Scientist: The target is bacterioferritin, an iron-storage protein, with this sequence: MQGDPDVLRLLNEQLTSELTAINQYFLHSKMQENWGFTELAERTRVESFDEMRHAEAITDRILLLDGLPNYQRIGSLRVGQTLREQFEADLAIEYEVMSRLKPGIIMCREKQDSTSAVLLEKIVADEEEHIDYLETQLALMGQLGEELYSAQCVSRPPS

The starting design is an 84-residue minibinder: GKSEVIKRQADRLQEAMAEENAYAFENGLSYEKFFAILEELAPIAMFILAYANSDDDDDADDFEKEFDEQMKDFAEKAEEIKNQ

Structure prediction before any mutation:
């Protein structure tokens, strides 16, 4: 079926953000693992997998609407050199996504595309959980200081 | 200078990531294979960051030669993963 051009543009803009997030979060997870923060790294890796799932769902929707997914456009990656910088960079992607999707969902319904709106609402819900996690980590870091926060994240090997 | 060299190689790495993302979605690569390929790019990104943070101010040619070797090795590993 032929989709609304504005809805297709929104879906492709979101696809770009999903691809950016997949790669940035995965790289941050590998850096965290290399630094010895194994539990933190696993959580960050799961977030990257969630963004891949979103990208796949958006791709399927674009194709159903007879659109062309644009995989060649990835935003600039912000690779943090500290845990704080990584959380801030990841949170910046999430805030940018929210600023696009919330008005975009309204536009999808105005265009009578309820299925795209439902898809984007599910993505918003996932991104809100990720935002809450990142904000919580940054708040803990502010309370403990970066050095103590990082020390608390060091995984101990089993005896 | 050093920051121009870093930007050039970071841009090349980002272009490679974009090509791998496009390949994966266009060819229906499994999540396992896609993330295995991304795992092979991570050391190269860390190599750029190490160079950016080094006090070494003189070996841009050596950095670029090593970066080229890592990108070639990546391309071979990525192809192996795609064919598994």
């Amino acid at each position: 079926m032929q989709g609304d051009p504005d809805v297709l543009r929104l879906l492709n803009e979101q696809l770009t953000s999903e691809l950016t997030a997949i790669n940035q979060y995965f790289l941050h997870s590998k850096m965290q693992e290399n630094w010895g923060f194994t539990e933190l790294a696993e959580r960050t890796r799961v977030e990257s997998f969630d963004e891949m799932r979103h990208a796949e769902a958006i791709t399927d929707r674009i194709l159903l609407l007879d659109g062309l997914p644009n995989y060649q456009r990835i935003g600039s990656l912000r690779v943090g050199q500290t845990l704080r910088e990584q959380f801030e960079a990841d949170l910046a992607i999430e805030y940018e996504v929210m600023s696009r999707l919330k008005p975009g969902i309204i536009m999808c319904r105005e265009k009578q595309d309820s299925t795209s709106a439902v898809l984007l609402e599910k993505i918003v819900a996932d991104e809100e959980e990720h935002i809450d996690y990142l904000e919580t980590q940054l708040a803990l870091m502010g309370q403990l200081g970066e050095e103590l926060y990082s020390a608390q994240c060091v995984s101990r090997p089993p005896s | 200078g050093k920051s121009e060299v870093i930007k050039r190689q970071a841009d090349r790495l980002q272009e490679a990531m974009a090509e791998e993302n496009a390949y994966a979605f266009e060819n229906g690569l499994s999540y396992e294979k896609f993330f295995a390929i991304l795992e092979e790019l991570a050391p190269i990104a860390m190599f750029i960051l190490a160079y950016a943070n080094s006090d070494d101010d003189d070996d841009a040619d050596d950095f670029e030669k090593e970066f080229d070797e890592q990108m070639k090795d990546f391309a071979e590993k990525a192809e192996e993963i795609k064919n598994q």

Where do they meet?

Colleague: Nothing here is measured at the bench; the structures and all effects on binding are predictions. Two binder helices cover a largely hydrophobic, helical surface that includes target Leu19, Ile22, Phe26, Leu27, Phe49 and Met52. The first helix also reaches a target loop carrying Tyr71 and Ile74. Target Asn23, Lys30, Glu56 and Gln81 offer polar partners.

Scientist: What happens on changing alanine 22 to glutamine, in the binder's first helix?

Colleague: The substitution is predicted to be deleterious. Ala22 rests against target Tyr71. Glutamine keeps that contact and adds packing and a hydrogen bond with target Gln72, so the contacts don't explain the loss.

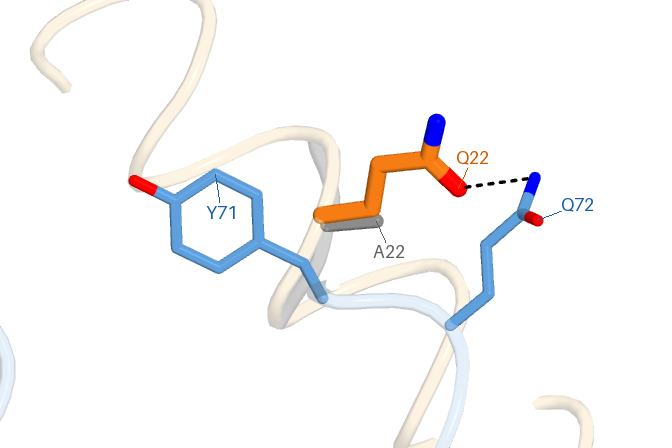
Alanine 22 to glutamine beside target Tyr71 and Gln72, with the old side chain gray, the new one orange and target residues blue. These views use one predicted model apiece and draw its polar contacts as dashes; the discussion ignores those that don't recur across predictions.

Scientist: And next door, asparagine 21 to serine?

Colleague: This candidate comes out behind the starting design. Asn21 lies against target Leu19 and hydrogen-bonds to target Asn23. Serine preserves the bond but loses Leu19, and some contacts elsewhere slip too. The hydrogen bond alone seems insufficient here.

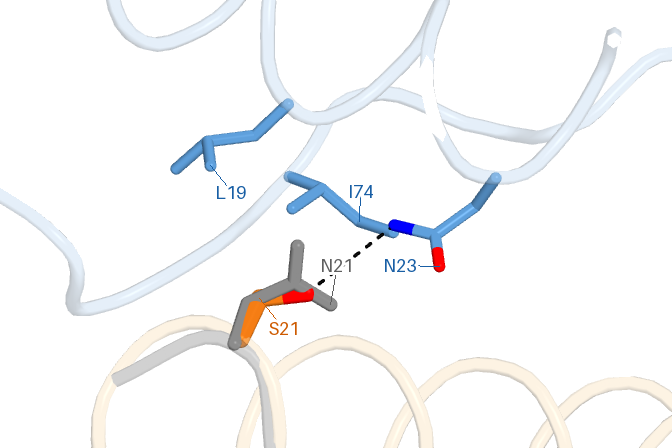
Asparagine 21 to serine, with target Leu19, Asn23 and Ile74.

Scientist: What about asparagine 21 to tyrosine?

Colleague: It is far inferior by the score, and no reliable binding arrangement emerges. The space by target Leu19 and Asn23 is probably too tight for an aromatic ring.

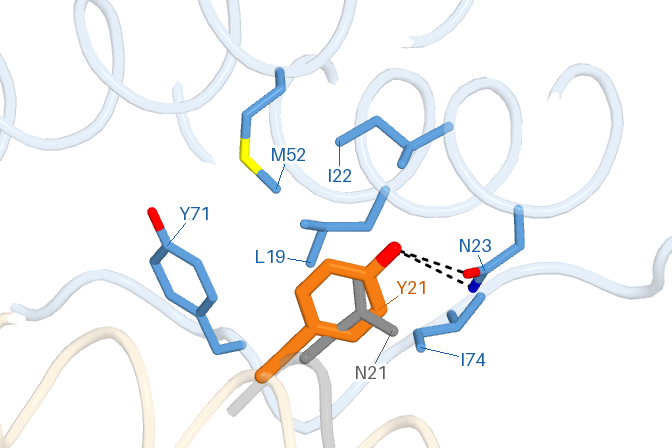
Asparagine 21 to tyrosine among target residues including Leu19, Ile22 and Asn23.

Scientist: A turn further along, how does phenylalanine 25 to tyrosine fare?

Colleague: It is predicted to be strongly deleterious. Phe25 nestles among target Leu19, Met52, Ala55 and Tyr71, whereas the tyrosine candidate cannot be placed with confidence. The only addition is a hydroxyl, which may crowd this pocket or be buried without a partner.

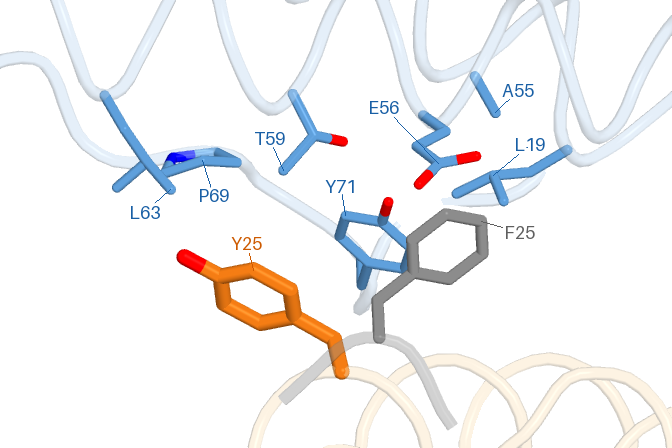
Phenylalanine 25 to tyrosine, surrounded by target residues including Leu19, Ala55, Thr59 and Tyr71.

Scientist: And phenylalanine 25 to isoleucine?

Colleague: That is expected to be a much weaker binder. Isoleucine retains target Tyr71 and picks up Thr59, but gives up Leu19, Met52 and Ala55. Being hydrophobic is apparently not enough; the pocket seems to need phenylalanine's reach and flat shape.

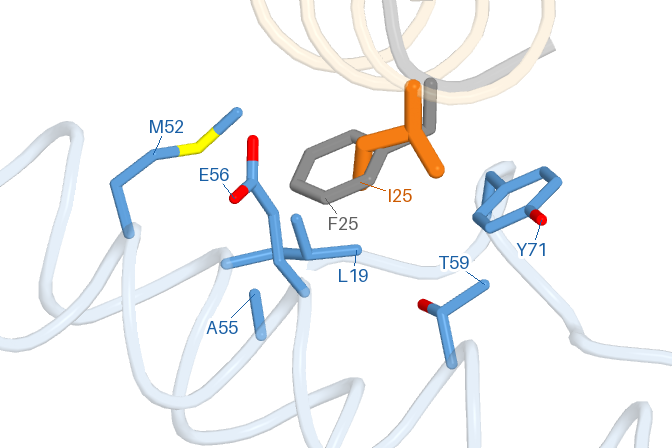
Phenylalanine 25 to isoleucine, near target Leu19, Met52, Ala55, Thr59 and Tyr71.

Scientist: In the second helix, what does asparagine 53 to leucine do?

Colleague: It falls behind in the prediction. Asn53 hydrogen-bonds to target Gln81, while leucine, with no polar side-chain group, only grazes it. The missing bond is the likely cost.

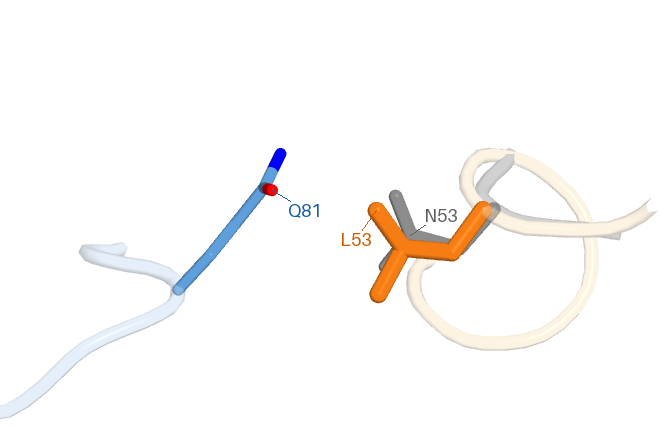
Asparagine 53 to leucine, opposite target Gln81.

Scientist: How about tyrosine 31 to lysine, in the same helix?

Colleague: By the score, it is far inferior. Tyr31 lies across target Met52, Arg53 and Glu56 and hydrogen-bonds to that glutamate. Lysine could in principle pair with Glu56, yet no dependable complex is predicted. Losing the ring while bringing positive charge near target Arg53 may be responsible.

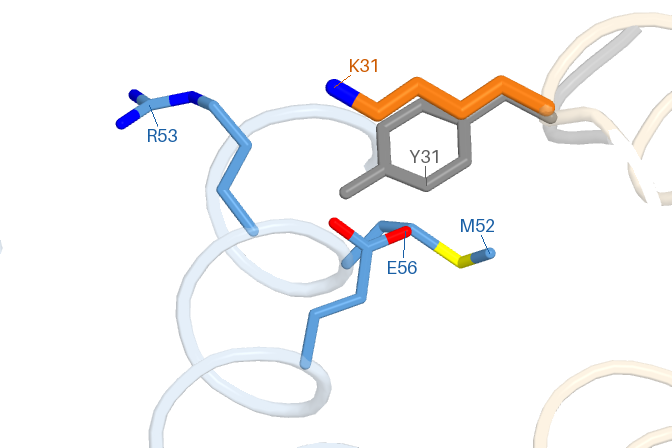
Tyrosine 31 to lysine, with target Met52, Arg53 and Glu56.

Scientist: What follows from changing alanine 42 to aspartate, midway along that helix?

Colleague: A much weaker binder is expected. Ala42 sits against target Lys30, and with aspartate the binder's placement becomes uncertain. A nearby lysine doesn't guarantee a salt bridge, and stripping water from a carboxylate in close quarters may cost more than it returns.

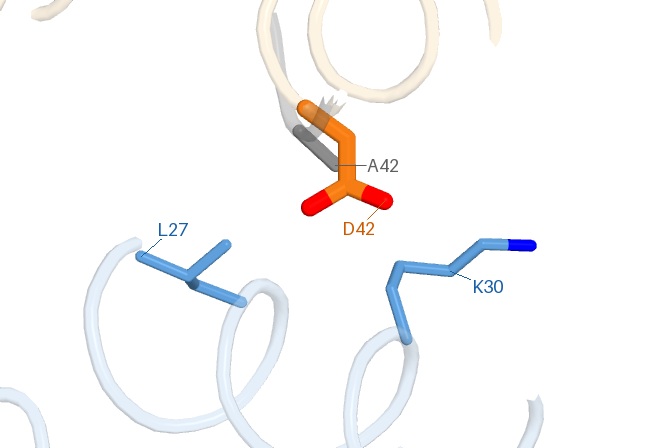
Alanine 42 to aspartate, beside target Leu27 and Lys30.

Scientist: And phenylalanine 35 to leucine, two turns earlier?

Colleague: This candidate comes out far behind. Phe35 touches target Ile22, Phe26, Ser48, Phe49 and Met52, and leucine yields no trustworthy arrangement. Presumably the smaller side chain cannot span this broad, partly aromatic patch.

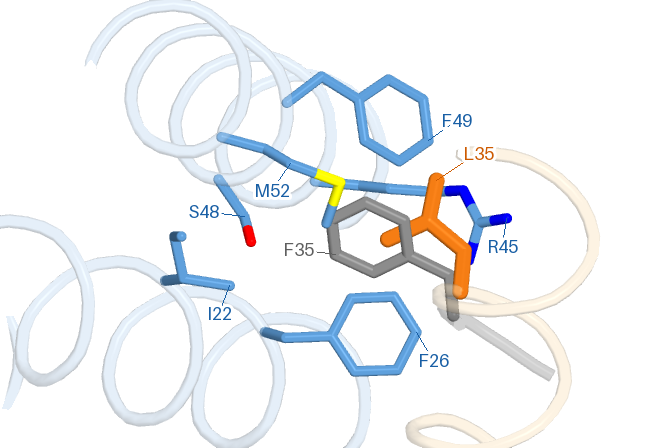
Phenylalanine 35 to leucine among target residues including Ile22, Phe26, Phe49 and Met52.

Scientist: In the first helix, what about asparagine 21 to threonine?

Colleague: It is predicted to be beneficial, and this candidate replaces the start as the working design. Threonine keeps target Leu19 and the hydrogen bond to Asn23 while also reaching Ile74. Its methyl group plausibly supplies packing that serine lacks, without tyrosine's bulk. Among other shifts, binder Glu26 gains a hydrogen bond to target Gln72, and binder Gln14 loses its bonds to the target backbone.

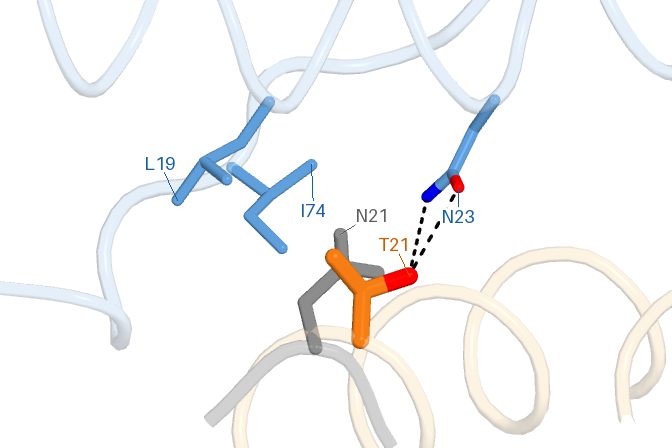
Asparagine 21 to threonine, with target Leu19, Asn23 and Ile74.

Scientist: With Thr21 in place, how does glutamate 39 to glutamine do in the second helix?

Colleague: It is inferior to the working design by the score. Glu39 leans on target Phe26 and forms salt bridges with target Lys30 and Arg45. Glutamine touches Phe26 and Lys30 but makes neither bridge. Since the shapes are similar, charge probably matters.

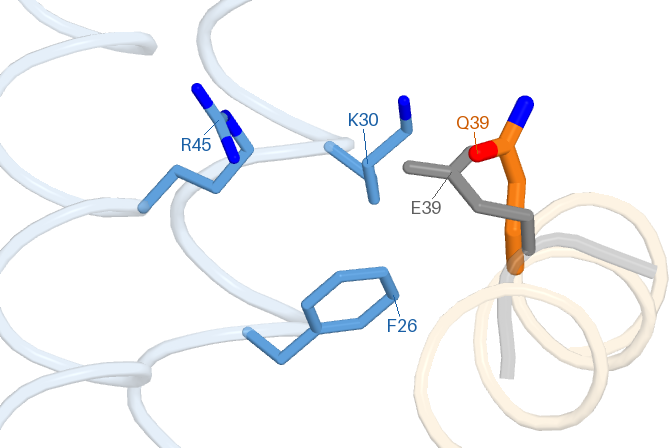
Glutamate 39 to glutamine, facing target Phe26, Lys30 and Arg45.

Scientist: Further along, methionine 46 to isoleucine?

Colleague: The prediction is neutral, so methionine stays. Met46 contacts target Met31 and Asn34, and isoleucine keeps only Asn34, which suggests that touching Met31 from here is dispensable.

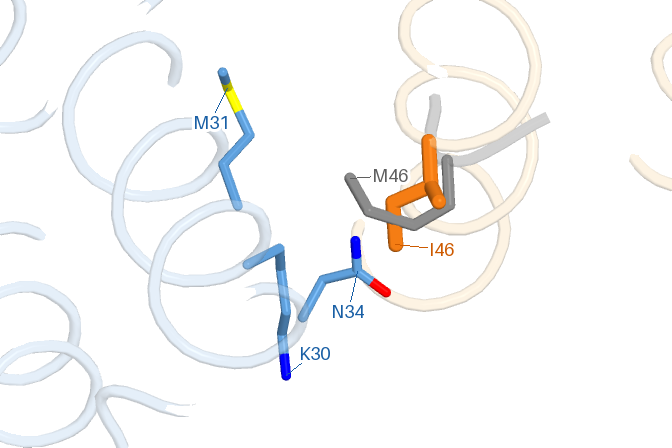
Methionine 46 to isoleucine, near target Lys30, Met31 and Asn34.

Scientist: What does alanine 42 to tyrosine give?

Colleague: A candidate expected to bind more weakly. Tyrosine keeps target Lys30 and adds Met31, while binder Met46 loses target Asn34. With other contacts gained as well, the cause is unclear, though both replacements at this position are consistent with a preference for something small and uncharged.

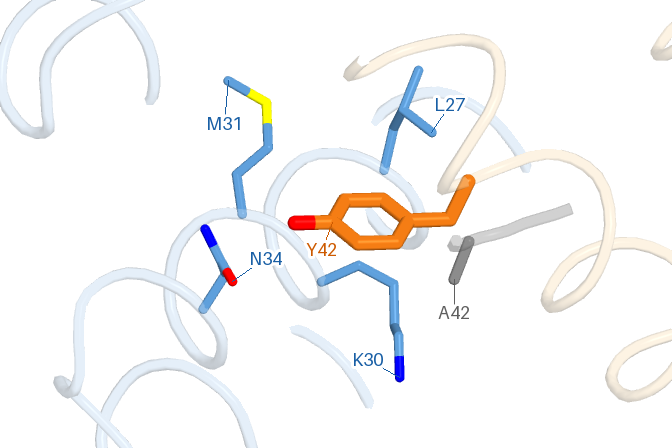
Alanine 42 to tyrosine, with target Leu27, Lys30, Met31 and Asn34.

Scientist: And alanine 45 to histidine, one turn on?

Colleague: It comes out ahead in the prediction and joins Thr21 in the working design. Ala45 hardly reaches target Leu27, whereas histidine settles against it, probably filling spare room. Elsewhere, binder Gln14 regains its bond to the backbone of target Gly75, and binder Met17 and Phe25 recover target Leu77 and Met52, respectively. Binder Glu39 loses its bridge to target Arg45.

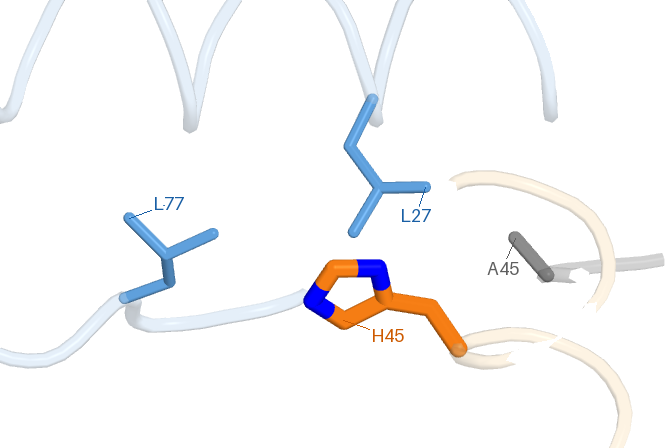
Alanine 45 to histidine, beside target Leu27 and Leu77.

Scientist: What about aspartate 59 to glycine, in a binder loop?

Colleague: It scores about level with the working design and is not kept. Neither residue has a lasting contact with the target, which fits the lack of effect.

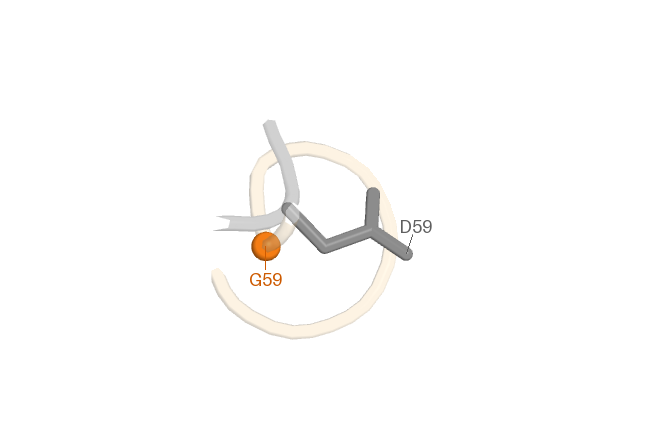
Aspartate 59 to glycine, with no target residue close enough to draw.

Scientist: And alanine 18 to valine, in the first helix?

Colleague: That is predicted to be neutral, and alanine remains. Valine keeps target Ile74 and adds Gln72, but binder Glu26 loses its hydrogen bond to that same glutamine. The changes may offset each other.

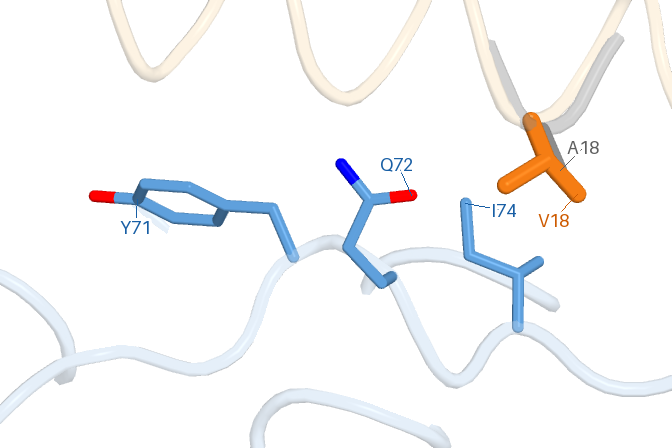
Alanine 18 to valine, near target Tyr71, Gln72 and Ile74.

Scientist: How does tyrosine 31 to alanine compare?

Colleague: It trails the working design in the prediction. Here Tyr31 contacts target Phe49 and Met52 and hydrogen-bonds to Glu56; alanine retains only Met52. Together with the lysine candidate, this suggests that tyrosine's packing and hydrogen bond are useful, though neither substitution separates the two.

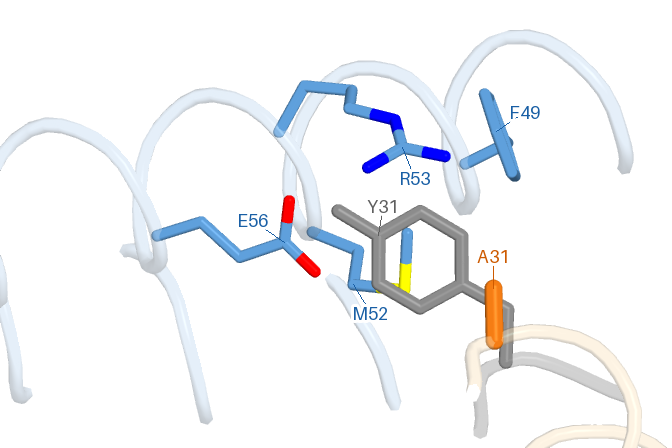
Tyrosine 31 to alanine, with target Phe49, Met52, Arg53 and Glu56.

Scientist: And glutamate 39 to aspartate?

Colleague: The substitution is predicted to be strongly deleterious. Aspartate preserves the salt bridge with target Lys30 but, being one methylene shorter, loses the packing against both that lysine and target Phe26. Alongside the glutamine result, this implies that length matters as well as charge.

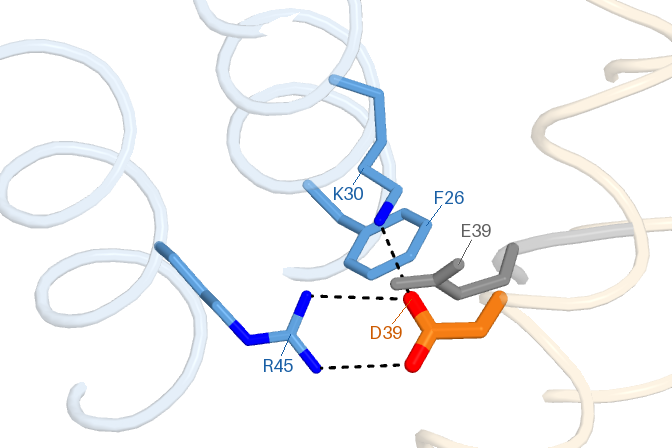
Glutamate 39 to aspartate, facing target Phe26, Lys30 and Arg45.

Scientist: Which design is best overall?

Colleague: The one carrying asparagine 21 to threonine and alanine 45 to histidine. It is far superior to the start by the score, and its interface is confidently predicted. Its sequence is: GKSEVIKRQADRLQEAMAEETAYAFENGLSYEKFFAILEELAPIHMFILAYANSDDDDDADDFEKEFDEQMKDFAEKAEEIKNQ

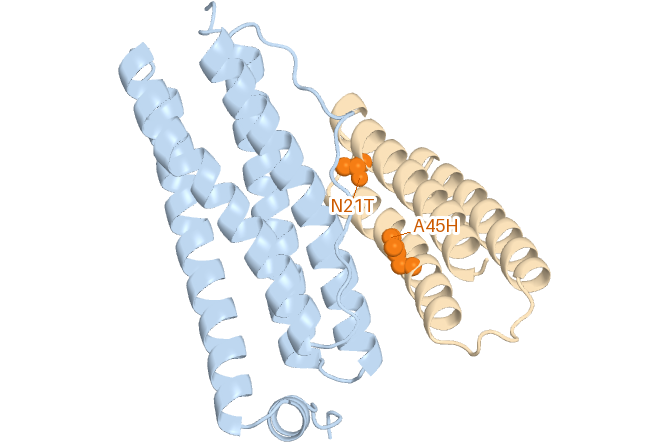
The whole final complex, with the target pale blue, the binder pale orange, and the substituted Thr21 and His45 side chains as orange spheres.

Scientist: So what does this target want from a binder?

Colleague: The predictions favor an aromatic core on the binder. Phe25 fits among target Leu19, Ile22, Met52, Ala55 and Tyr71, Phe35 meets target Phe26 and Phe49, and Tyr31 combines packing with a hydrogen bond to target Glu56. Binder Phe34 and Leu38 also line this surface, but are untested.

Around that core, they favor compact threonine at binder position 21, bonding to target Asn23 while packing beside it, and histidine at 45, reaching target Leu27. Position 39 does best with glutamate's length and charge next to target Phe26 and Lys30, position 53 with asparagine bonding to target Gln81, and positions 22 and 42 with alanine. Binder positions 18, 46 and 59 each tolerate the one substitution tried.

The predictions argue most strongly against replacing Phe25 or Phe35, even with similar residues, putting a large ring at 21, introducing lysine at 31 or aspartate at 42, and shortening Glu39. Extra contacts alone do not reliably help; the favored side chains appear to match both the space and the polarity of their part of the site.